Substitutions in a Minibinder Against a RelE/StbE Family Toxin

The target is an addiction module toxin of the RelE/StbE family from Cyanophyceae.

Target sequence: MSYQIEFSRRAEKNLKRLSRQDQKRISDKIDTLAQEPRPSGVEKLQGRGEDAYRIRVGMYRVLYEIRDRELVILGVAEKVHWLVK

Starting minibinder sequence: MAAPANETRRERRRRYRRIIARLLDLLEGNGNADANAIAAAERILRALDAGDEGVSDDEIERVIETLMMLILLSD

Computed backbone of the complex, before any changes:
Amino acid sequence: MSYQIEFSRRAEKNLKRLSRQDQKRISDKIDTLAQEPRPSGVEKLQGRGEDAYRIRVGMYRVLYEIRDRELVILGVAEKVHWLVK
Amino acid sequence: MAAPANETRRERRRRYRRIIARLLDLLEGNGNADANAIAAAERILRALDAGDEGVSDDEIERVIETLMMLILLSD
């Protein structure tokens, strides 16, 4: 069963601000969600709407939700321990 | 989700409202929520529901960014 991957406008903007290398790393991980939408280690978020999830890709976290056979990327952000730099 | 080539201002404001409402729900469902962030989001929702043109897209985007960061980084 394969899911249709969609990106929100915000997720697209988030990705475009990253290096080409990081964009590719994150995009490759997201592509795997089409075949395995709830991978090992995923965090399910509690809420009243569609099922929502958070995953880690290197230093980044990705927020997405699943509706039927559609998976929507809501946002991408760096899990920054800014203070350790 | 591609950028809407001919999205009207009204459509954009409805999209913003849906996003804020969704993120607020997730924030409240997944731990102690930042009271200032919640209040800001609720103010924006009330302004959008009232058709208040004084709230800029930039301000709305900043609130959305804050909510997103809280959800993504909350553990």

All structures and binding effects here are computed estimates that await confirmation by experiment.

The first candidate carries I71E, which is predicted to destabilize the complex severely. In the starting design, I71 of binder helix 3 rests against target L63 and forms a backbone hydrogen bond to target R54. With glutamate there, no reliable bound arrangement emerges. A carboxylate is costly to remove from water, and a leucine neighbour offers no compensation, which probably accounts for the loss. The starting design remains the incumbent, the best design so far and the basis of the next candidate.

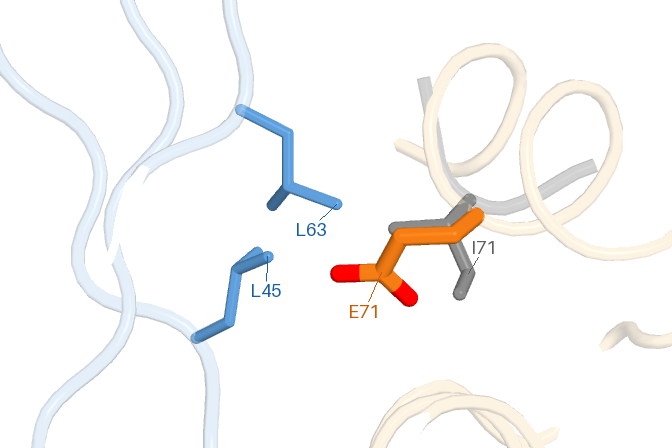
Binder substitution I71E is shown with the old side chain in gray, the new one in orange, and target L45 and L63 in blue. These views use one predicted model apiece and draw its polar contacts as dashes; the text follows the consensus of the predictions, so the two can differ.

In the computational screen, A3M is predicted to leave binding about the same. Position 3 lies in the binder's N-terminal loop, where neither alanine nor methionine keeps a steady hold on the target. The added nonpolar surface finds no partner, and the substitution is not kept.

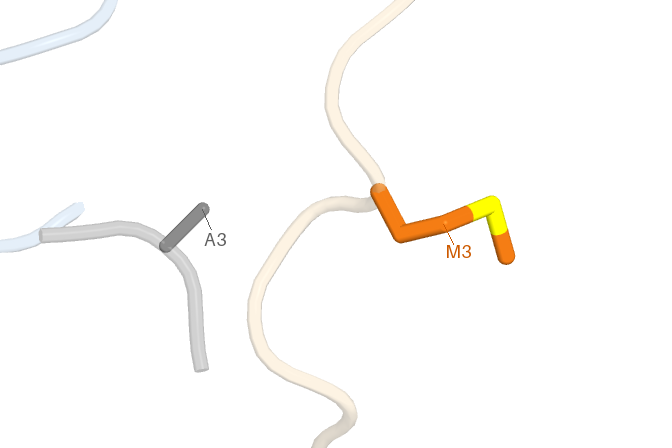
Binder substitution A3M is shown, with no target residue near enough to draw.

Following L26K, the binder is expected to bind far more weakly. L26, in helix 1, sits against the methyl side chain of target A52, whereas the lysine variant cannot be placed on the target with confidence. This small nonpolar surface seems to accommodate a charge poorly, and leucine stays.

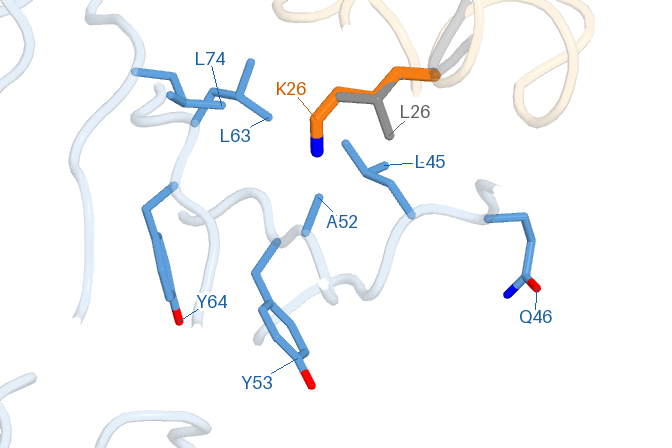
Binder substitution L26K is shown among target residues including L45, A52, L63 and L74.

The substitution L23D is predicted to destabilize the complex. L23 of helix 1 only grazes target L63. Aspartate makes no lasting target contact, and neighbouring binder R22 loses its packing against target G49. So light a contact hardly explains the result alone. Leucine may also support the binder's own fold, which aspartate, a poor helix former, could disturb. The incumbent stands.

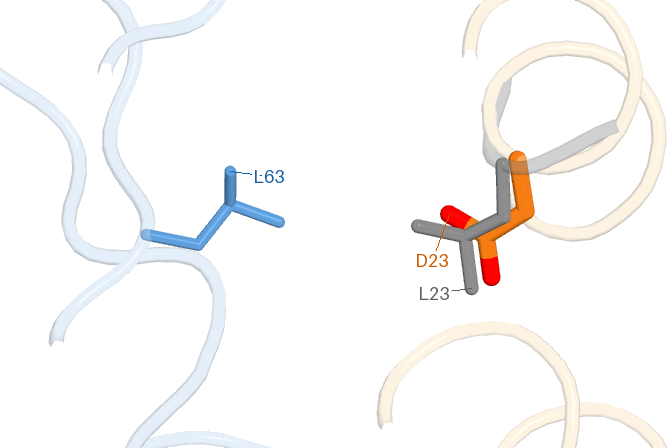
Binder substitution L23D is shown beside target L63.

The screen predicts that L72Y greatly weakens binding. L72 of helix 3 nestles among target strand residues R61, V62, L63, V76 and A77, with a backbone hydrogen bond to R61. The tyrosine candidate has no convincing docked structure and is discarded. A site this closely fitted around leucine probably lacks room for a rigid ring and its hydroxyl.

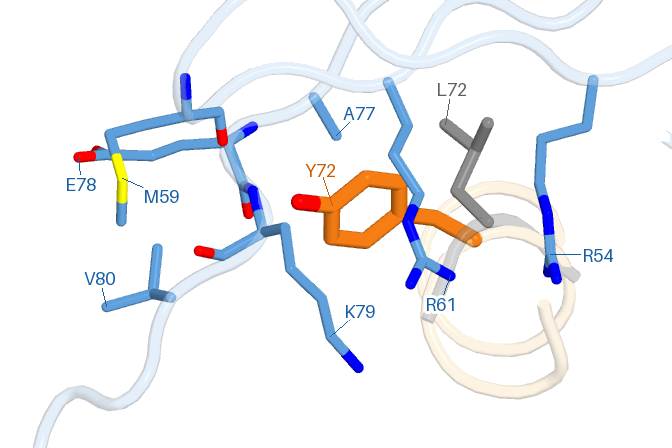
Binder substitution L72Y is shown with target residues including R54, R61, A77 and K79.

With R22I, the binder is expected to hold the target more weakly. From helix 1, R22 forms a salt bridge with target E65, donates a hydrogen bond to the backbone of target E50 and lies against target G49. Isoleucine merely leans on E50. Binder R18 takes over the bridge to E65 but comes near the like charge of target R67, while binder I19 meets target L74. These adjustments apparently cannot replace the long polar reach of R22, which is retained.

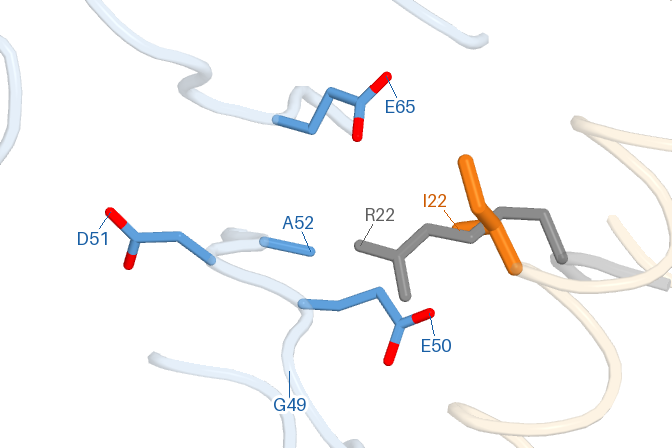
Binder substitution R22I is shown with target G49, E50, D51, A52 and E65.

The modelled effect of N30F is to stabilize the complex. N30, in the loop after helix 1, touches target L45 and Q46 and hydrogen bonds to the Q46 backbone. Phenylalanine keeps only the L45 contact. Covering a leucine with a nonpolar ring may be worth more than a hydrogen bond for which water competes. This candidate becomes the incumbent, and F30 is carried forward.

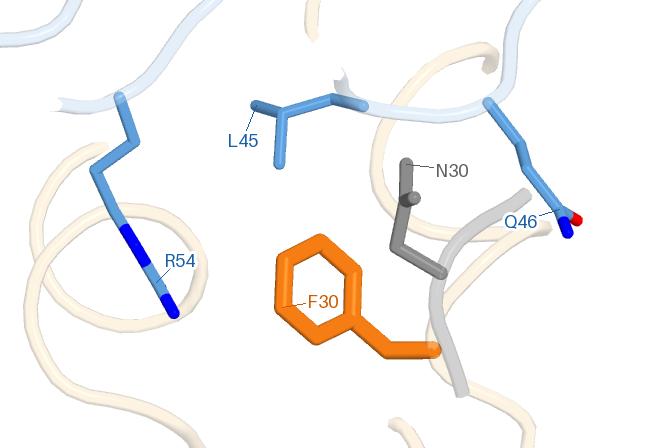
Binder substitution N30F is shown with target L45, Q46 and R54.

In the screen, M68F is predicted to weaken binding. In the incumbent, M68 of helix 3 fits against target R10, L63 and L74. Phenylalanine reaches the same residues, but binder I64, a helical turn away, loses contact with R10. A flexible methionine may conform to this surface where a stiff ring crowds its surroundings, so the same partners need not mean the same fit. Methionine is kept.

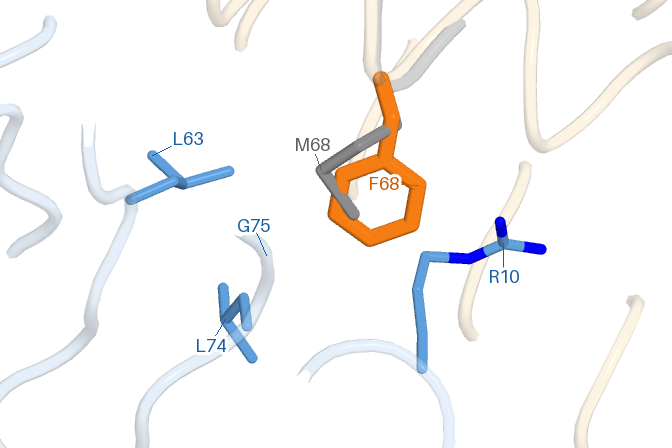
Binder substitution M68F is shown with target R10, L63, L74 and G75.

Following L73F, the binder is predicted to bind more strongly. L73, at the end of helix 3, engages only target K79, through packing and a backbone hydrogen bond. Phenylalanine gives up that bond but spreads across target R61, A77, E78, K79 and W82. Binder L72 gains a backbone hydrogen bond to target R54, binder M68 trades target R10 and L74 for G75, and binder A3 parts from target R9. The broader footprint is the likely benefit, since a flat ring can lie along the hydrocarbon portions of long charged side chains. The new incumbent carries N30F and L73F.

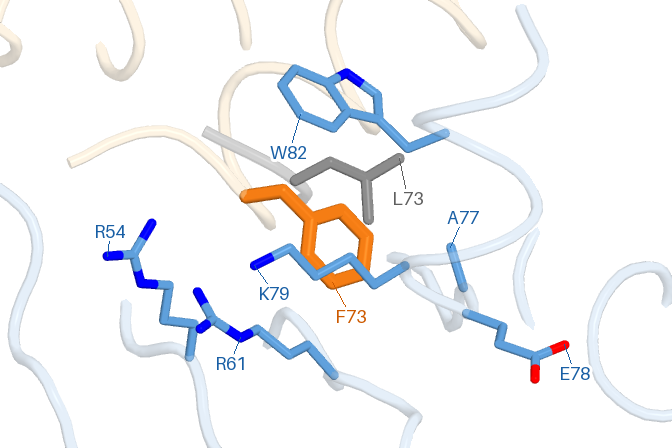
Binder substitution L73F is shown with target R54, R61, A77, E78, K79 and W82.

The substitution A2V leaves the computed stability of the complex essentially unchanged. A2, in the N-terminal loop, has no steady partner. Valine just brushes target E6, F7 and S8, and binder A3 regains its contact with target R9. Such glancing contacts from a chain end appear to add little, and alanine stays.

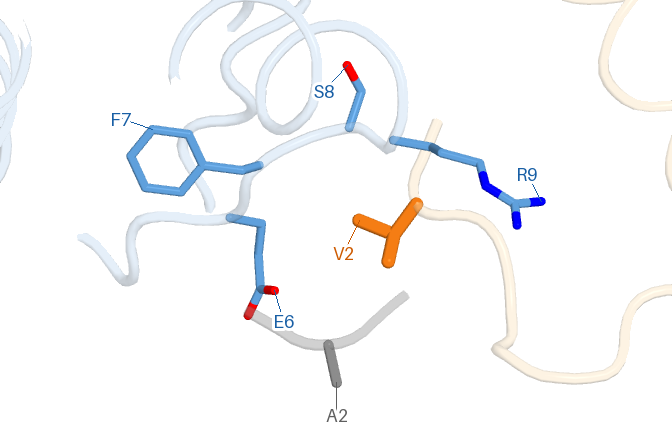
Binder substitution A2V is shown with target E6, F7, S8 and R9.

The screen predicts weaker binding for E61Y. In the incumbent, E61 of helix 3 forms a salt bridge with target K13. Tyrosine instead lies against target R10 and hydrogen bonds to target R17, while binder M69 gains contact with target K79. This target helix is rich in positive charge, so losing a complementary negative charge plausibly outweighs the new contacts. The candidate is set aside.

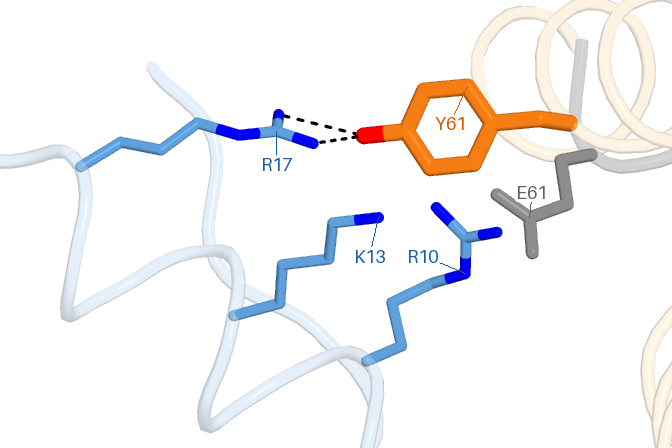
Binder substitution E61Y is shown with target R10, K13 and R17.

After L26E, the binder is expected to bind much more weakly. The helix 1 leucine that covers target A52 is again replaced, and again no dependable bound structure results. Because lysine and glutamate fare alike, the trouble is probably the exchange of a nonpolar side chain for a charged one of either sign. The incumbent keeps L26.

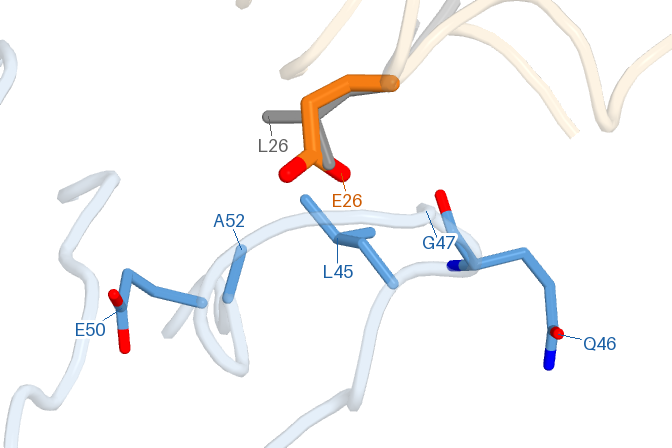
Binder substitution L26E is shown with target L45, Q46, G47, E50 and A52.

The complex is predicted to be about as stable with D75N as without it. The binder's C-terminal aspartate forms salt bridges with target R54 and R61 in the starting design, but in the incumbent it only skims R54, as does asparagine. Its charge seems dispensable in this setting, and the substitution is not adopted.

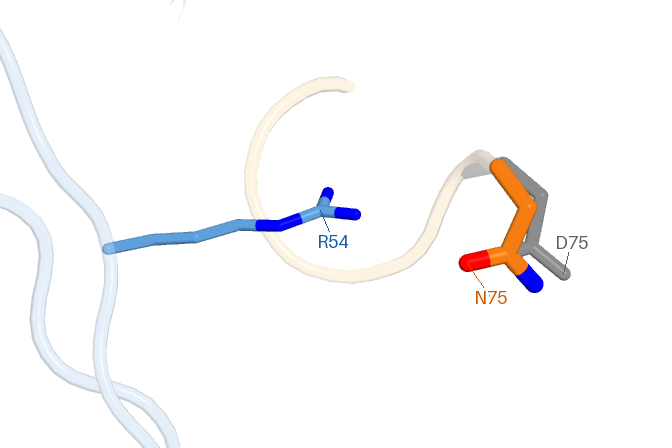
Binder substitution D75N is shown beside target R54.

In the screen, I19E is predicted to strengthen binding. I19 of helix 1 has no persistent target contact, whereas glutamate forms a salt bridge with target R10. Binder E65 loses its own bridge to R10, and binder R15 now lies near that like charge. The net gain suggests that position 19 is a favorable place from which to pair with this arginine. E19 joins F30 and F73 in the incumbent.

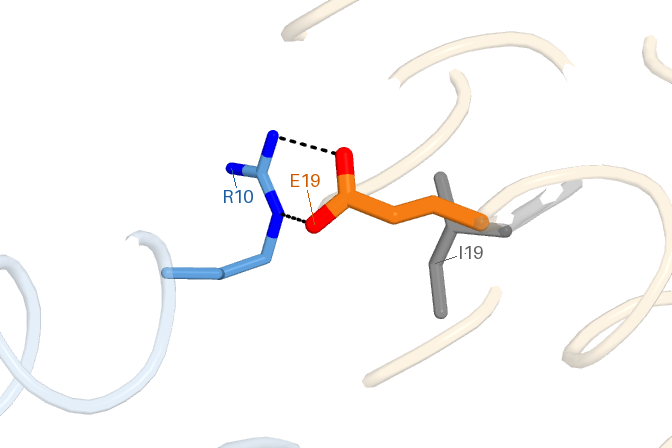
Binder substitution I19E is shown beside target R10.

Following A5V, the binder is expected to bind about as strongly as before. Alanine and valine at this loop position both make only marginal contact with target R9. The extra methyl groups find nothing further to cover, and the incumbent is unchanged.

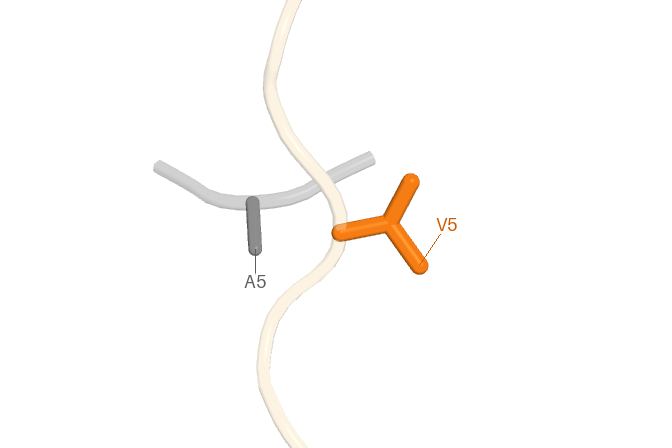
Binder substitution A5V is shown, with no target residue close enough to appear.

The substitution N6Y has little effect on the modelled stability of the complex. Neither side chain at this loop position settles on the target. Elsewhere, binder P4 gains a backbone hydrogen bond to target R9, binder M69 leaves target A77, and binder L70 and F73 leave target W82. These shifts either offset one another or matter little, and asparagine is retained.

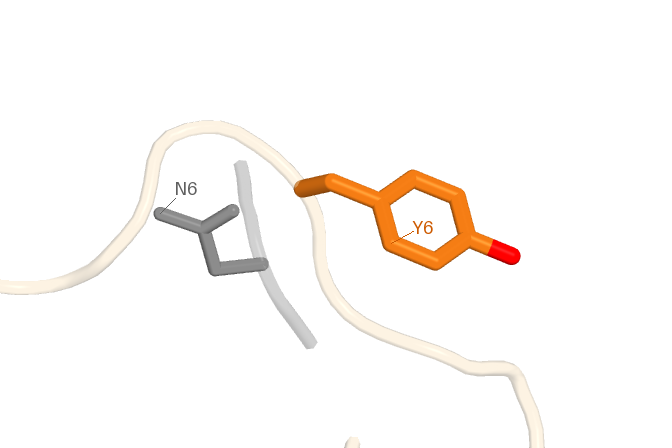
Binder substitution N6Y is shown, with no target residue within drawing range.

The screen predicts roughly unchanged binding for F73W. At the end of helix 3, tryptophan preserves the contacts of phenylalanine with target R61, E78 and K79 but loses those with A77 and W82. This suggests that the surface both rings cover matters most to the advantage over leucine. The larger ring brings no clear gain, so F73 stays.

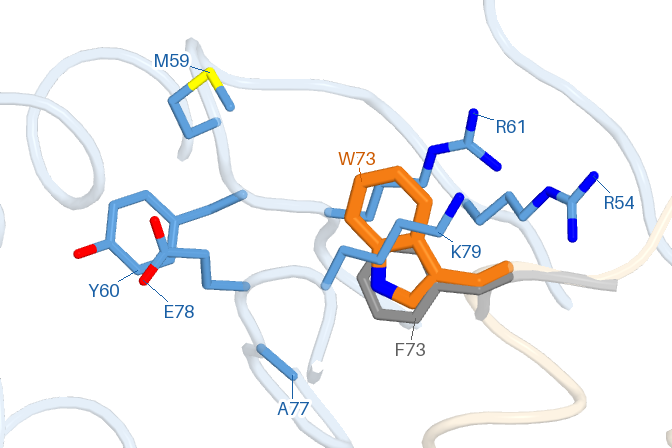
Binder substitution F73W is shown with target residues including R61, A77, E78 and K79.

The best design overall combines I19E, N30F and L73F. It is predicted to bind far better than the starting design, and its interface is modelled with confidence.

Final minibinder sequence: MAAPANETRRERRRRYRREIARLLDLLEGFGNADANAIAAAERILRALDAGDEGVSDDEIERVIETLMMLILFSD

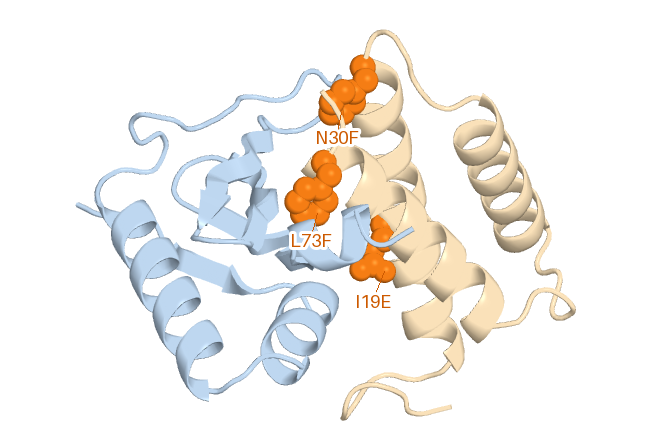
The whole final complex is shown with the target in pale blue, the binder in pale orange, and the substituted side chains E19, F30 and F73 as orange spheres.

Against this target, the predictions favor a closely fitted nonpolar centre. Binder L26, M68, I71 and L72 cover the target strands around A52, L63, G75 and A77, supported by backbone hydrogen bonds to target R54 and R61. Aliphatic side chains and methionine suit this region. Charges at binder positions 26 and 71, aspartate at 23, phenylalanine at 68 and tyrosine at 72 are best avoided. Aromatic rings are favored beside this centre, at binder position 73 over target R61, E78 and K79, and at position 30. The contact of F30 with target L45 does not persist in the final model, however, so the source of its benefit is uncertain.

Around the centre, the predictions favor complementary charges: glutamates at binder positions 19 and 61 facing the target helix that bears R10 and K13, and arginine at position 22 reaching target E65 and the backbone of target E50. Exchanging binder R22 or E61 for an uncharged packing residue lowers predicted binding, while the substitutions tried at either end of the binder chain make little difference.